The cold shock-like protein CspD from Gammaproteobacteria poses a problem of mixed chemistry. At this site, aromatic side chains lie exposed on β-strands, with lysines in the adjoining loops, so an antibody Fv meets greasy rings and positive charge side by side.

Target: MAVGKVKWFNNAKGFGFIVPEDGGEDIFAHYSTIQMEGYRSLKAGQEVTYDVQQGPKGLHAENIGFLEEPER

Starting Fv: VH: QVQLQESGPGLVKPSQTLSLTCSFSGFSIDGLATEEGWIRQPSGKGLEWLAHIFFDDKISYNPSLKSRLTISKDTSKNQVSLKITSVTAADTAVYFCAHYNYPKERKGYWGQGTLVTVSS VL: DIQMTQSTSSLSASVGDRVTITCRASQSVDGILNWYQQKPGKAVKLLIYYASSLQSGVPSRFSGSGSGTDYTLTISSLQQEDFATYFCQQDGSPPVTFGQGTKLEIK

In silico complex, binder last:
């Protein structure tokens, strides 16, 4: 489980990127991997937890969670 | 060395199907967090978005044209295609393809456009 | 659909001038707004993405600002090669929509 901050997320497209806390490449985030029920988007600056997976097209985040519950 | 090349028929008769192809070189459209799309501009008028196809094969169409549009992607040929059925004179325009790569440094490229005229 | 309005369709200015082009959305686009430069017979060029981020290779005299519904493209010192039409585009809410364009003419 890694920690990072959402760099940007486009709600209409359903994806964005996370900047890892430990540095390294930005990590791809898709809305379908957000663990929180009812959440299909992220906001720039949100702190998140995630697992890094090697996909066929590169690294992506799985099981995305929030360090702090987002305001509705 | 990024290049986008639109290819189209130039002239299409009313009621026929317009087919366009965009060929990409200098990068792959089979990448993570990429998107390809089509935009048109009738003479002396503004830009009109037509369709996008995303890296995960999700598609978004302009709702006013959706029933007539088909976008497809062939990653083995590094090409994206658009078909417009039942064309009329209102479909006369310059057609542009575009590519966006959303990684660390966002890059957006458009082709030079290809003129398609719908005329008897 | 979100309408994008560029209130000025044509603007004349001299080389060296500071030029401002505005764009207003009918609803908030949350900063998901791009600026493009179009010259006849040339590929459309992305200048600014996400309201204020400069596309690689674009001269630093171009800048973008704004939030919510109101956005601005600024050219800090106009150059002769900046004669073109400038479009804003929102990409935050489908369908993607463009402003009608502002033609910049150099005196």
């Amino acid at each position: 489980m890694a920690v990072g901050k959402v760099k940007w997320f486009n709600n209409a497209k359903g994806f964005g990127f996370i900047v890892p806390e430990d540095g390294g490449e930005d990590i791809f985030a898709h809305y379908s991997t957000i663990q929180m029920e009812g959440y299909r988007s992220l906001k720039a600056g949100q702190e998140v937890t995630y697992d890094v997976q090697q996909g066929p097209k590169g690294l992506h985040a799985e099981n995305i969670g929030f360090l702090e519950e987002p305001e509705r | 060395q990024v290049q986008l090349q639109e290819s189209g028929p130039g002239l299409v008769k009313p009621s026929q199907t317009l087919s366009l192809t965009c060929s990409f070189s200098g990068f792959s459209i089979d990448g993570l967090a990429t998107e390809e799309g089509w935009i048109r501009q009738p003479s002396g008028k503004g830009l009109e978005w037509l369709a996008h196809i995303f890296f995960d094969d999700k598609i978004s169409y302009n709702p006013s044209l959706k029933s007539r549009l088909t976008i497809s992607k062939d990653t083995s040929k590094n090409q994206v295609s658009l078909k417009i059925t039942s064309v009329t004179a209102a479909d006369t325009a310059v057609y542009f393809c575009a590519h966006y790569n959303y990684p660390k440094e966002r890059k957006g490229y458009w082709g030079q456009g290809t003129l398609v005229t719908v005329s008897s | 659909d979100i309408q994008m309005t560029q209130s000025t369709s044509s603007l004349s200015a001299s080389v060296g001038d500071r030029v401002t082009i505005t764009c207003r959305a009918s609803q908030s686009v949350d900063g998901i707004l791009n600026w493009y430069q179009q010259k006849p017979g040339k590929a459309v060029k992305l200048l600014i993405y996400y309201a204020s981020s400069l596309q690689s290779g674009v001269p630093s005299r171009f800048s973008g600002s704004g939030s919510g519904t109101d956005y601005t493209l600024t050219i800090s010192s106009l150059q002769q090669e900046d004669f073109a039409t400038y479009f804003c585009q929102q990409d935050g809410s489908p369908p993607v929509t463009f402003g009608q364009g502002t033609k910049l003419e150099i005196k």

Every structure here was modelled, and every effect on binding was predicted from those models rather than measured. Numbering is sequential along each chain. Each trial was made on the baseline, the best design up to that point.

## Trial 1: heavy-chain F55N

Once heavy-chain F55N was introduced, predicted binding stayed about the same, so the baseline stood. This CDR-H2 phenylalanine had rested against target F15 and F28 and made a backbone hydrogen bond to K57, whereas asparagine only grazed K57. The contacts did not explain why that loss cost so little.

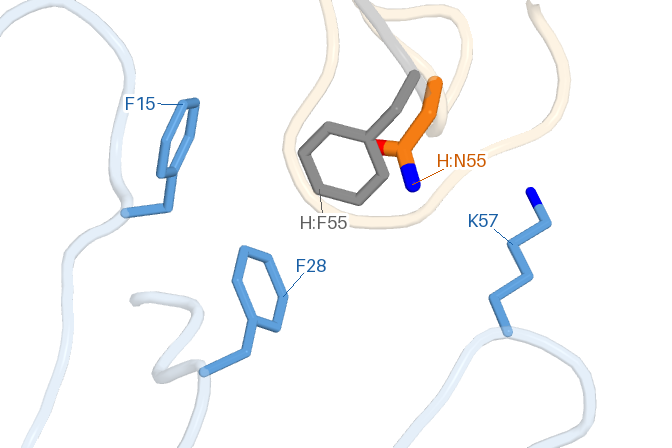
Heavy-chain F55N with target F15, F28 and K57, showing the old side chain in gray, the new in orange and target residues in blue. Throughout, dashed lines are the polar contacts of just the one model drawn; the text counts only contacts that most of the models share.

## Trial 2: heavy-chain E35Y

Applied to the baseline, heavy-chain E35Y disfavored predicted binding. The CDR-H1 glutamate had formed a salt bridge with target K13, and the tyrosine could not be placed reliably. Losing the charge pair was the likely cost.

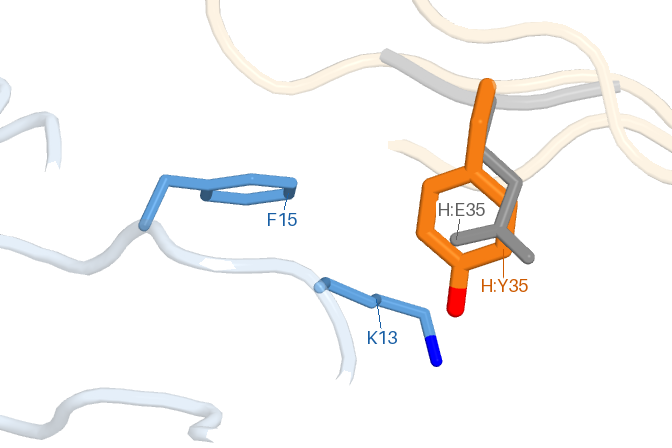
Heavy-chain E35Y with target K13 and F15.

## Trial 3: heavy-chain D30P and H52Y

Against the baseline, the variant with heavy-chain D30P and H52Y roughly tied on predicted affinity and was not kept. In CDR-H1, proline traded a salt bridge with target K57 for a backbone hydrogen bond, while the CDR-H2 tyrosine just brushed target K13. New packing elsewhere, against target F17 and N10, may have offset the lost charge.

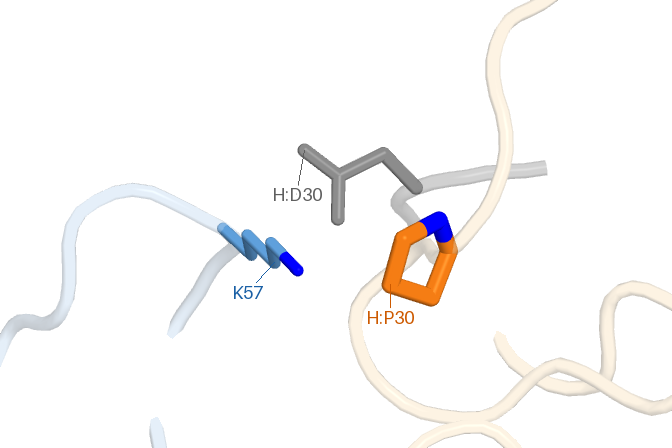
Heavy-chain D30P with target K57.

## Trial 4: heavy-chain R106H, light-chain P94L

With heavy-chain R106H and light-chain P94L in place, the modelled interaction strengthened, and both entered the baseline. The CDR-H3 arginine had lacked a steady partner, but histidine lay against target W8, and nearby heavy-chain P103 picked up target F17. The CDR-L3 leucine only skimmed target A12, where proline had packed. Ring-to-ring contact was a plausible source of the gain, though neither mutation was tested alone.

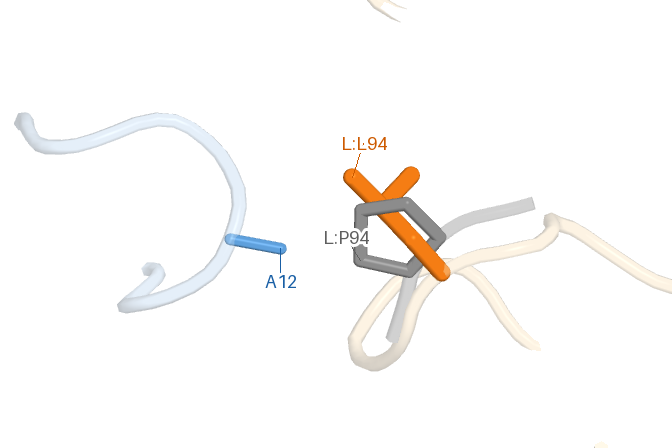
Light-chain P94L with target A12.

## Trial 5: light-chain I32Y

Added to the new baseline, light-chain I32Y favored predicted binding and was carried forward. The CDR-L1 isoleucine had scarcely reached target N10. Tyrosine packed against it and hydrogen-bonded to the backbone of target F9, suggesting that a longer side chain with a polar tip suited this strand. Light-chain L94 also settled onto target A12, while heavy-chain K104 lost its backbone hydrogen bond to target K7.

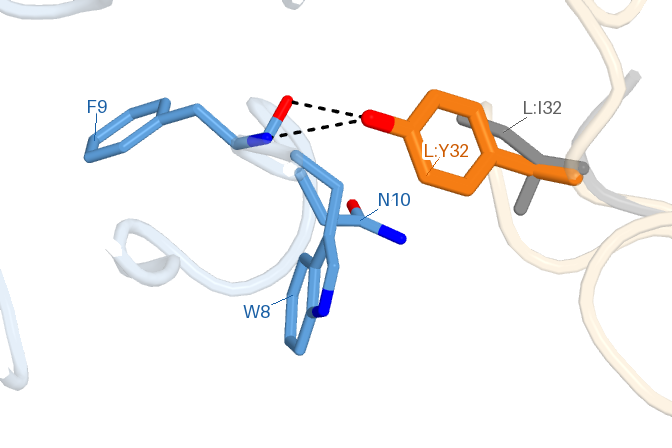
Light-chain I32Y with target W8, F9 and N10.

## Trial 6: heavy-chain A33Y

The heavy-chain A33Y variant lost heavily to the baseline on predicted affinity. This CDR-H1 alanine had sat against target F15 and F28. Tyrosine met F17 and F28 instead, and neighboring heavy-chain L32 came off target F28. Probably there was too little room for a ring.

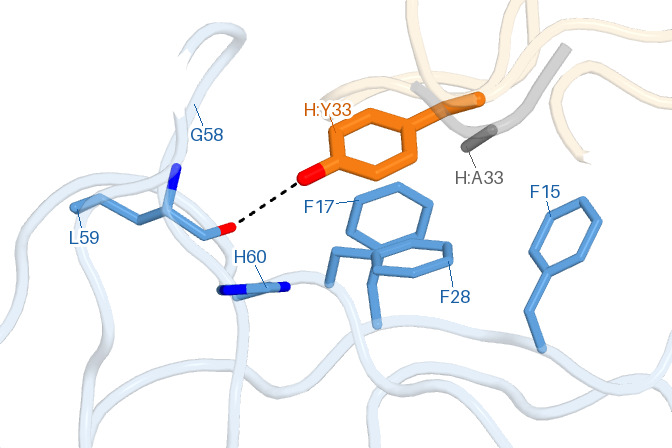
Heavy-chain A33Y with target F15, F17, F28 and G58 to H60.

## Trial 7: heavy-chain A33V and F55M

Once heavy-chain A33V and F55M were introduced, the computed interaction weakened sharply. Both positions kept target F28 but let go of F15, and heavy-chain L32 lost its packing against target F28 and K57. Since heavy-chain F55N had been tolerated earlier, crowding by the branched valine seemed the likelier cause, though it was not isolated.

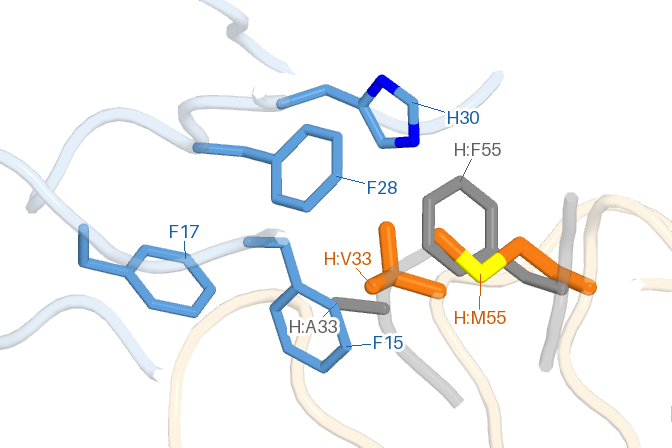
Heavy-chain A33V and F55M with target F15, F17, F28 and H30.

## Trial 8: heavy-chain Y102W, light-chain D91N

Applied together, heavy-chain Y102W and light-chain D91N strongly disfavored predicted binding. The CDR-H3 tyrosine had nestled among target W8, K13, F15 and F17, hydrogen-bonding to K13. Tryptophan gave up that bond and F17. In CDR-L3, asparagine kept the backbone hydrogen bond to target N10 but lost the salt bridge to K13, presumably leaving the lysine poorly compensated.

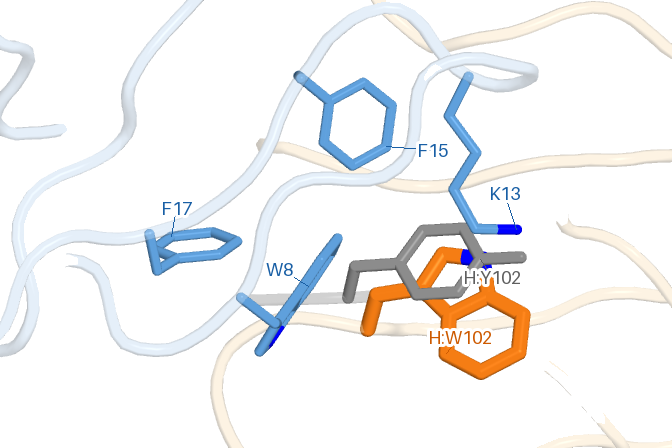
Heavy-chain Y102W with target W8, K13, F15 and F17.

## Trial 9: heavy-chain A33M, light-chain G92N

Against the baseline, heavy-chain A33M with light-chain G92N lost badly on predicted affinity. The alanine had fitted against target F15 and F28, and the CDR-L3 glycine had lightly touched target N10 and A12. The variant gave no trustworthy pose, so crowding at these small positions remained a guess.

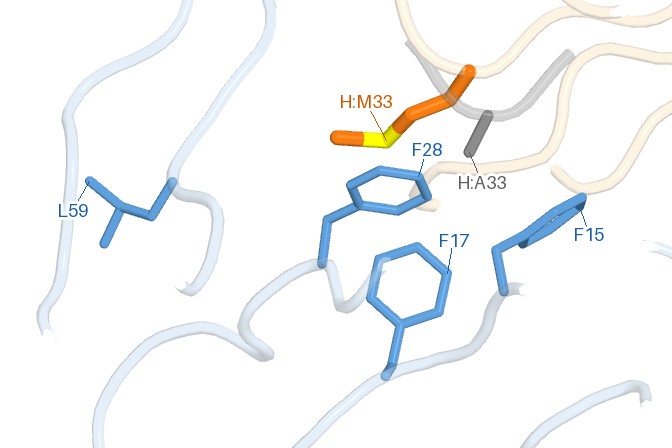
Heavy-chain A33M with target F15, F17, F28 and L59.

## Trial 10: heavy-chain G31D and F54R

When heavy-chain G31D and F54R went in, the predicted interaction became much weaker. The CDR-H1 glycine had only grazed target K57, whereas the CDR-H2 phenylalanine had covered target K13 and F15. Arginine beside that lysine could be repulsive, but the model was too uncertain to locate either new side chain.

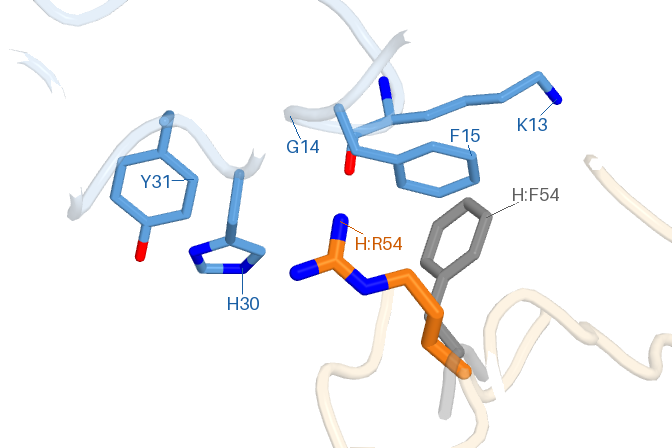
Heavy-chain F54R, laid onto the earlier design's pose, with target K13, F15 and H30.

## Trial 11: heavy-chain Y102M, light-chain L94I

On the baseline, heavy-chain Y102M and light-chain L94I greatly disfavored computed binding. Methionine retained target W8 and F15 but lost F17 and all contact with K13, while isoleucine slipped off target A12. A flexible thioether was probably a poor substitute for the ring and hydroxyl, though either mutation could have contributed.

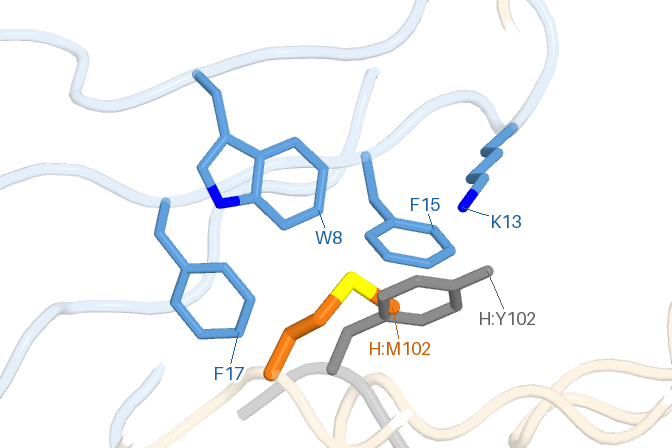
Heavy-chain Y102M with target W8, K13, F15 and F17.

## Trial 12: heavy-chain D56Y

The heavy-chain D56Y variant fell behind the baseline on predicted affinity. The CDR-H2 aspartate had hydrogen-bonded to target H30. Tyrosine instead bonded to the backbone of target K13 and leaned on F15 and H30, while heavy-chain F55 lost target F15. The new contacts apparently did not repay those displaced.

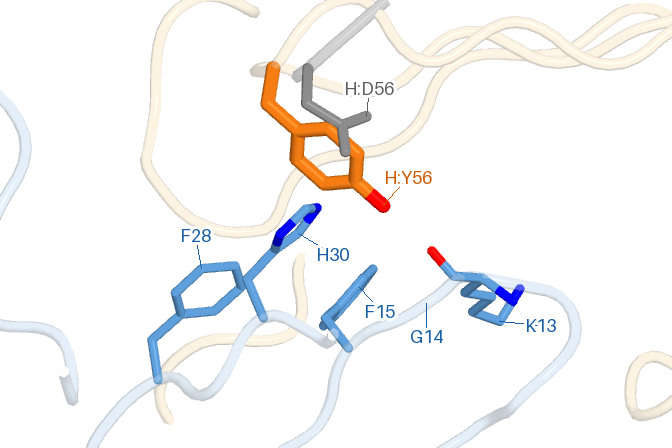
Heavy-chain D56Y with target K13, F15, F28 and H30.

## Trial 13: heavy-chain D30F, light-chain Y32V

Once heavy-chain D30F and light-chain Y32V were introduced, the modelled interaction weakened. Phenylalanine could lie along target K57 but could not replace the salt bridge. Valine lost the hydrogen bond to the target F9 backbone and hardly reached N10, much like the original isoleucine. Either polar loss could have mattered.

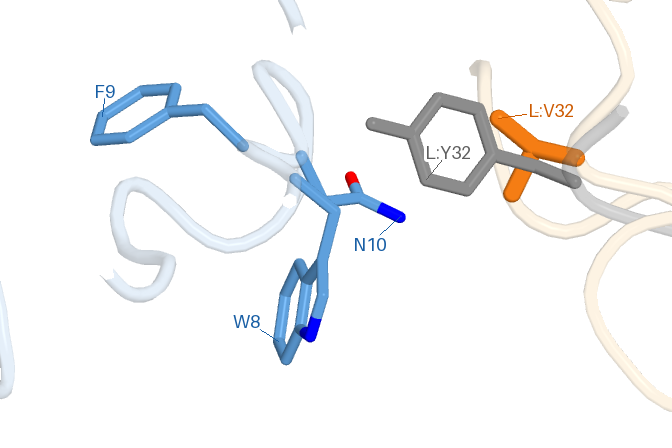
Light-chain Y32V with target W8, F9 and N10.

## Trial 14: heavy-chain F54P and Y102F

Applied to the baseline, heavy-chain F54P and Y102F strongly disfavored predicted binding. Proline withdrew from target K13 and F15, and heavy-chain K58 lost its hydrogen bond to the target A12 backbone, perhaps through distortion of CDR-H2. Phenylalanine, lacking the hydroxyl, made no hydrogen bond to target K13 and also lost F17. These effects could not be separated.

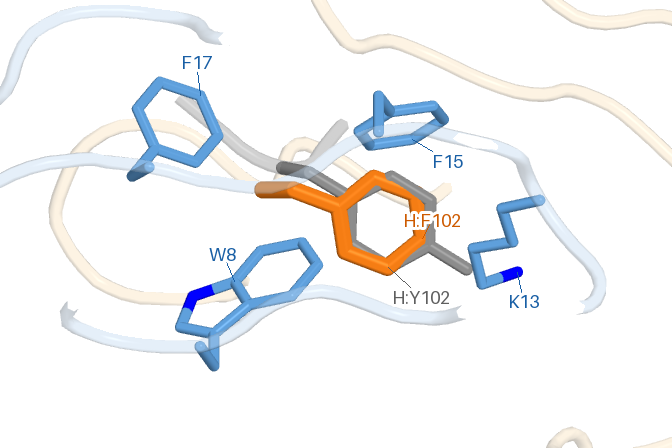
Heavy-chain Y102F with target W8, K13, F15 and F17.

## Trial 15: heavy-chain G31P and F54I

Against the baseline, the variant with heavy-chain G31P and F54I lost on predicted affinity. Proline made no lasting contact, and isoleucine still met target K13 and F15. The cost may have been indirect, since heavy-chain D56 and K58 lost their respective hydrogen bonds to target H30 and A12.

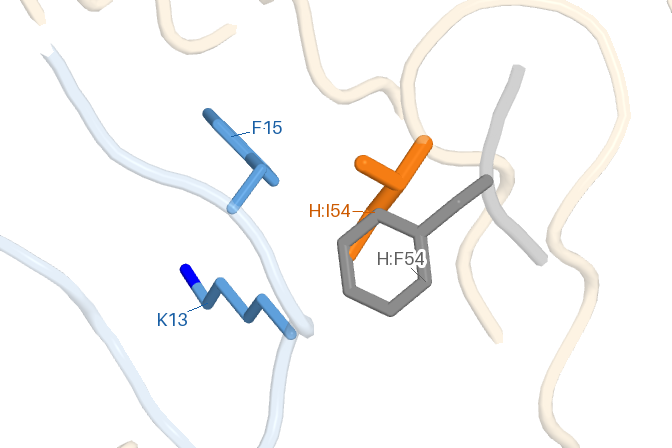
Heavy-chain F54I with target K13 and F15.

## Trial 16: heavy-chain L32E, light-chain D91N

With heavy-chain L32E and light-chain D91N introduced, the computed interaction weakened greatly. The CDR-H1 leucine had spanned target F28, K57 and G58, and glutamate exchanged that packing for a hydrogen bond to target H60. Asparagine again gave up the salt bridge to target K13. Lost hydrophobic cover and lost charge pairing were both plausible causes.

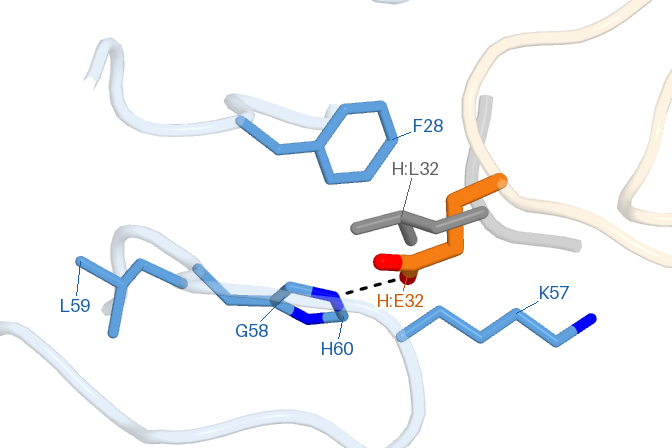
Heavy-chain L32E with target F28, K57, G58 and H60.

## Trial 17: heavy-chain F54L and P103S

Applied to the baseline, heavy-chain F54L and P103S favored predicted binding, and both were kept. Leucine held target K13 but released F15, while the CDR-H3 serine stayed against target F17 as proline had. Light-chain Y32 gained a hydrogen bond to the target N10 backbone, and light-chain D91 took over packing against target K13 from heavy-chain Y102, although light-chain L94 left target A12. The mutated residues' own contacts did not explain the gain, which may have come from the interface resettling.

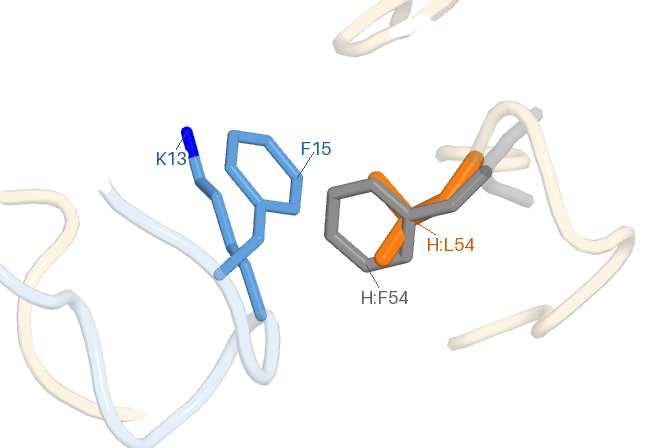
Heavy-chain F54L with target K13 and F15.

## What the predictions favored

The trial 17 variant was the best overall, carrying heavy-chain F54L, P103S and R106H with light-chain I32Y and P94L. Its predicted binding was far better than the start's, with moderate confidence in the modelled interface.

Final Fv: VH: QVQLQESGPGLVKPSQTLSLTCSFSGFSIDGLATEEGWIRQPSGKGLEWLAHILFDDKISYNPSLKSRLTISKDTSKNQVSLKITSVTAADTAVYFCAHYNYSKEHKGYWGQGTLVTVSS VL: DIQMTQSTSSLSASVGDRVTITCRASQSVDGYLNWYQQKPGKAVKLLIYYASSLQSGVPSRFSGSGSGTDYTLTISSLQQEDFATYFCQQDGSLPVTFGQGTKLEIK

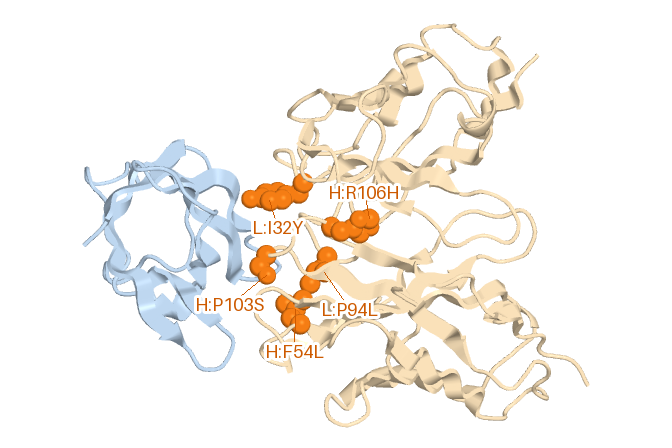
The final complex, with the target in pale blue, the binder in pale orange and side chains that differ from the start as orange spheres.

The predictions favored covering the target's aromatic face with a hydrophobic leucine at heavy-chain 32, a small alanine at heavy-chain 33 and a tyrosine at heavy-chain 102, which also hydrogen-bonded to target K13. They favored acids around that lysine, at heavy-chain 35 and light-chain 91, and a tyrosine at light-chain 32 to reach the backbone of target F9 and N10. Heavy-chain 54 accommodated leucine or phenylalanine.

They argued against bulk at heavy-chain 33, tyrosine at heavy-chain 56, charge at heavy-chain 32 or 54, and stripping target K13 of its polar partners. Many of these preferences rested on paired mutations, and the clearest were those tested alone: heavy-chain A33, E35 and D56, and light-chain Y32.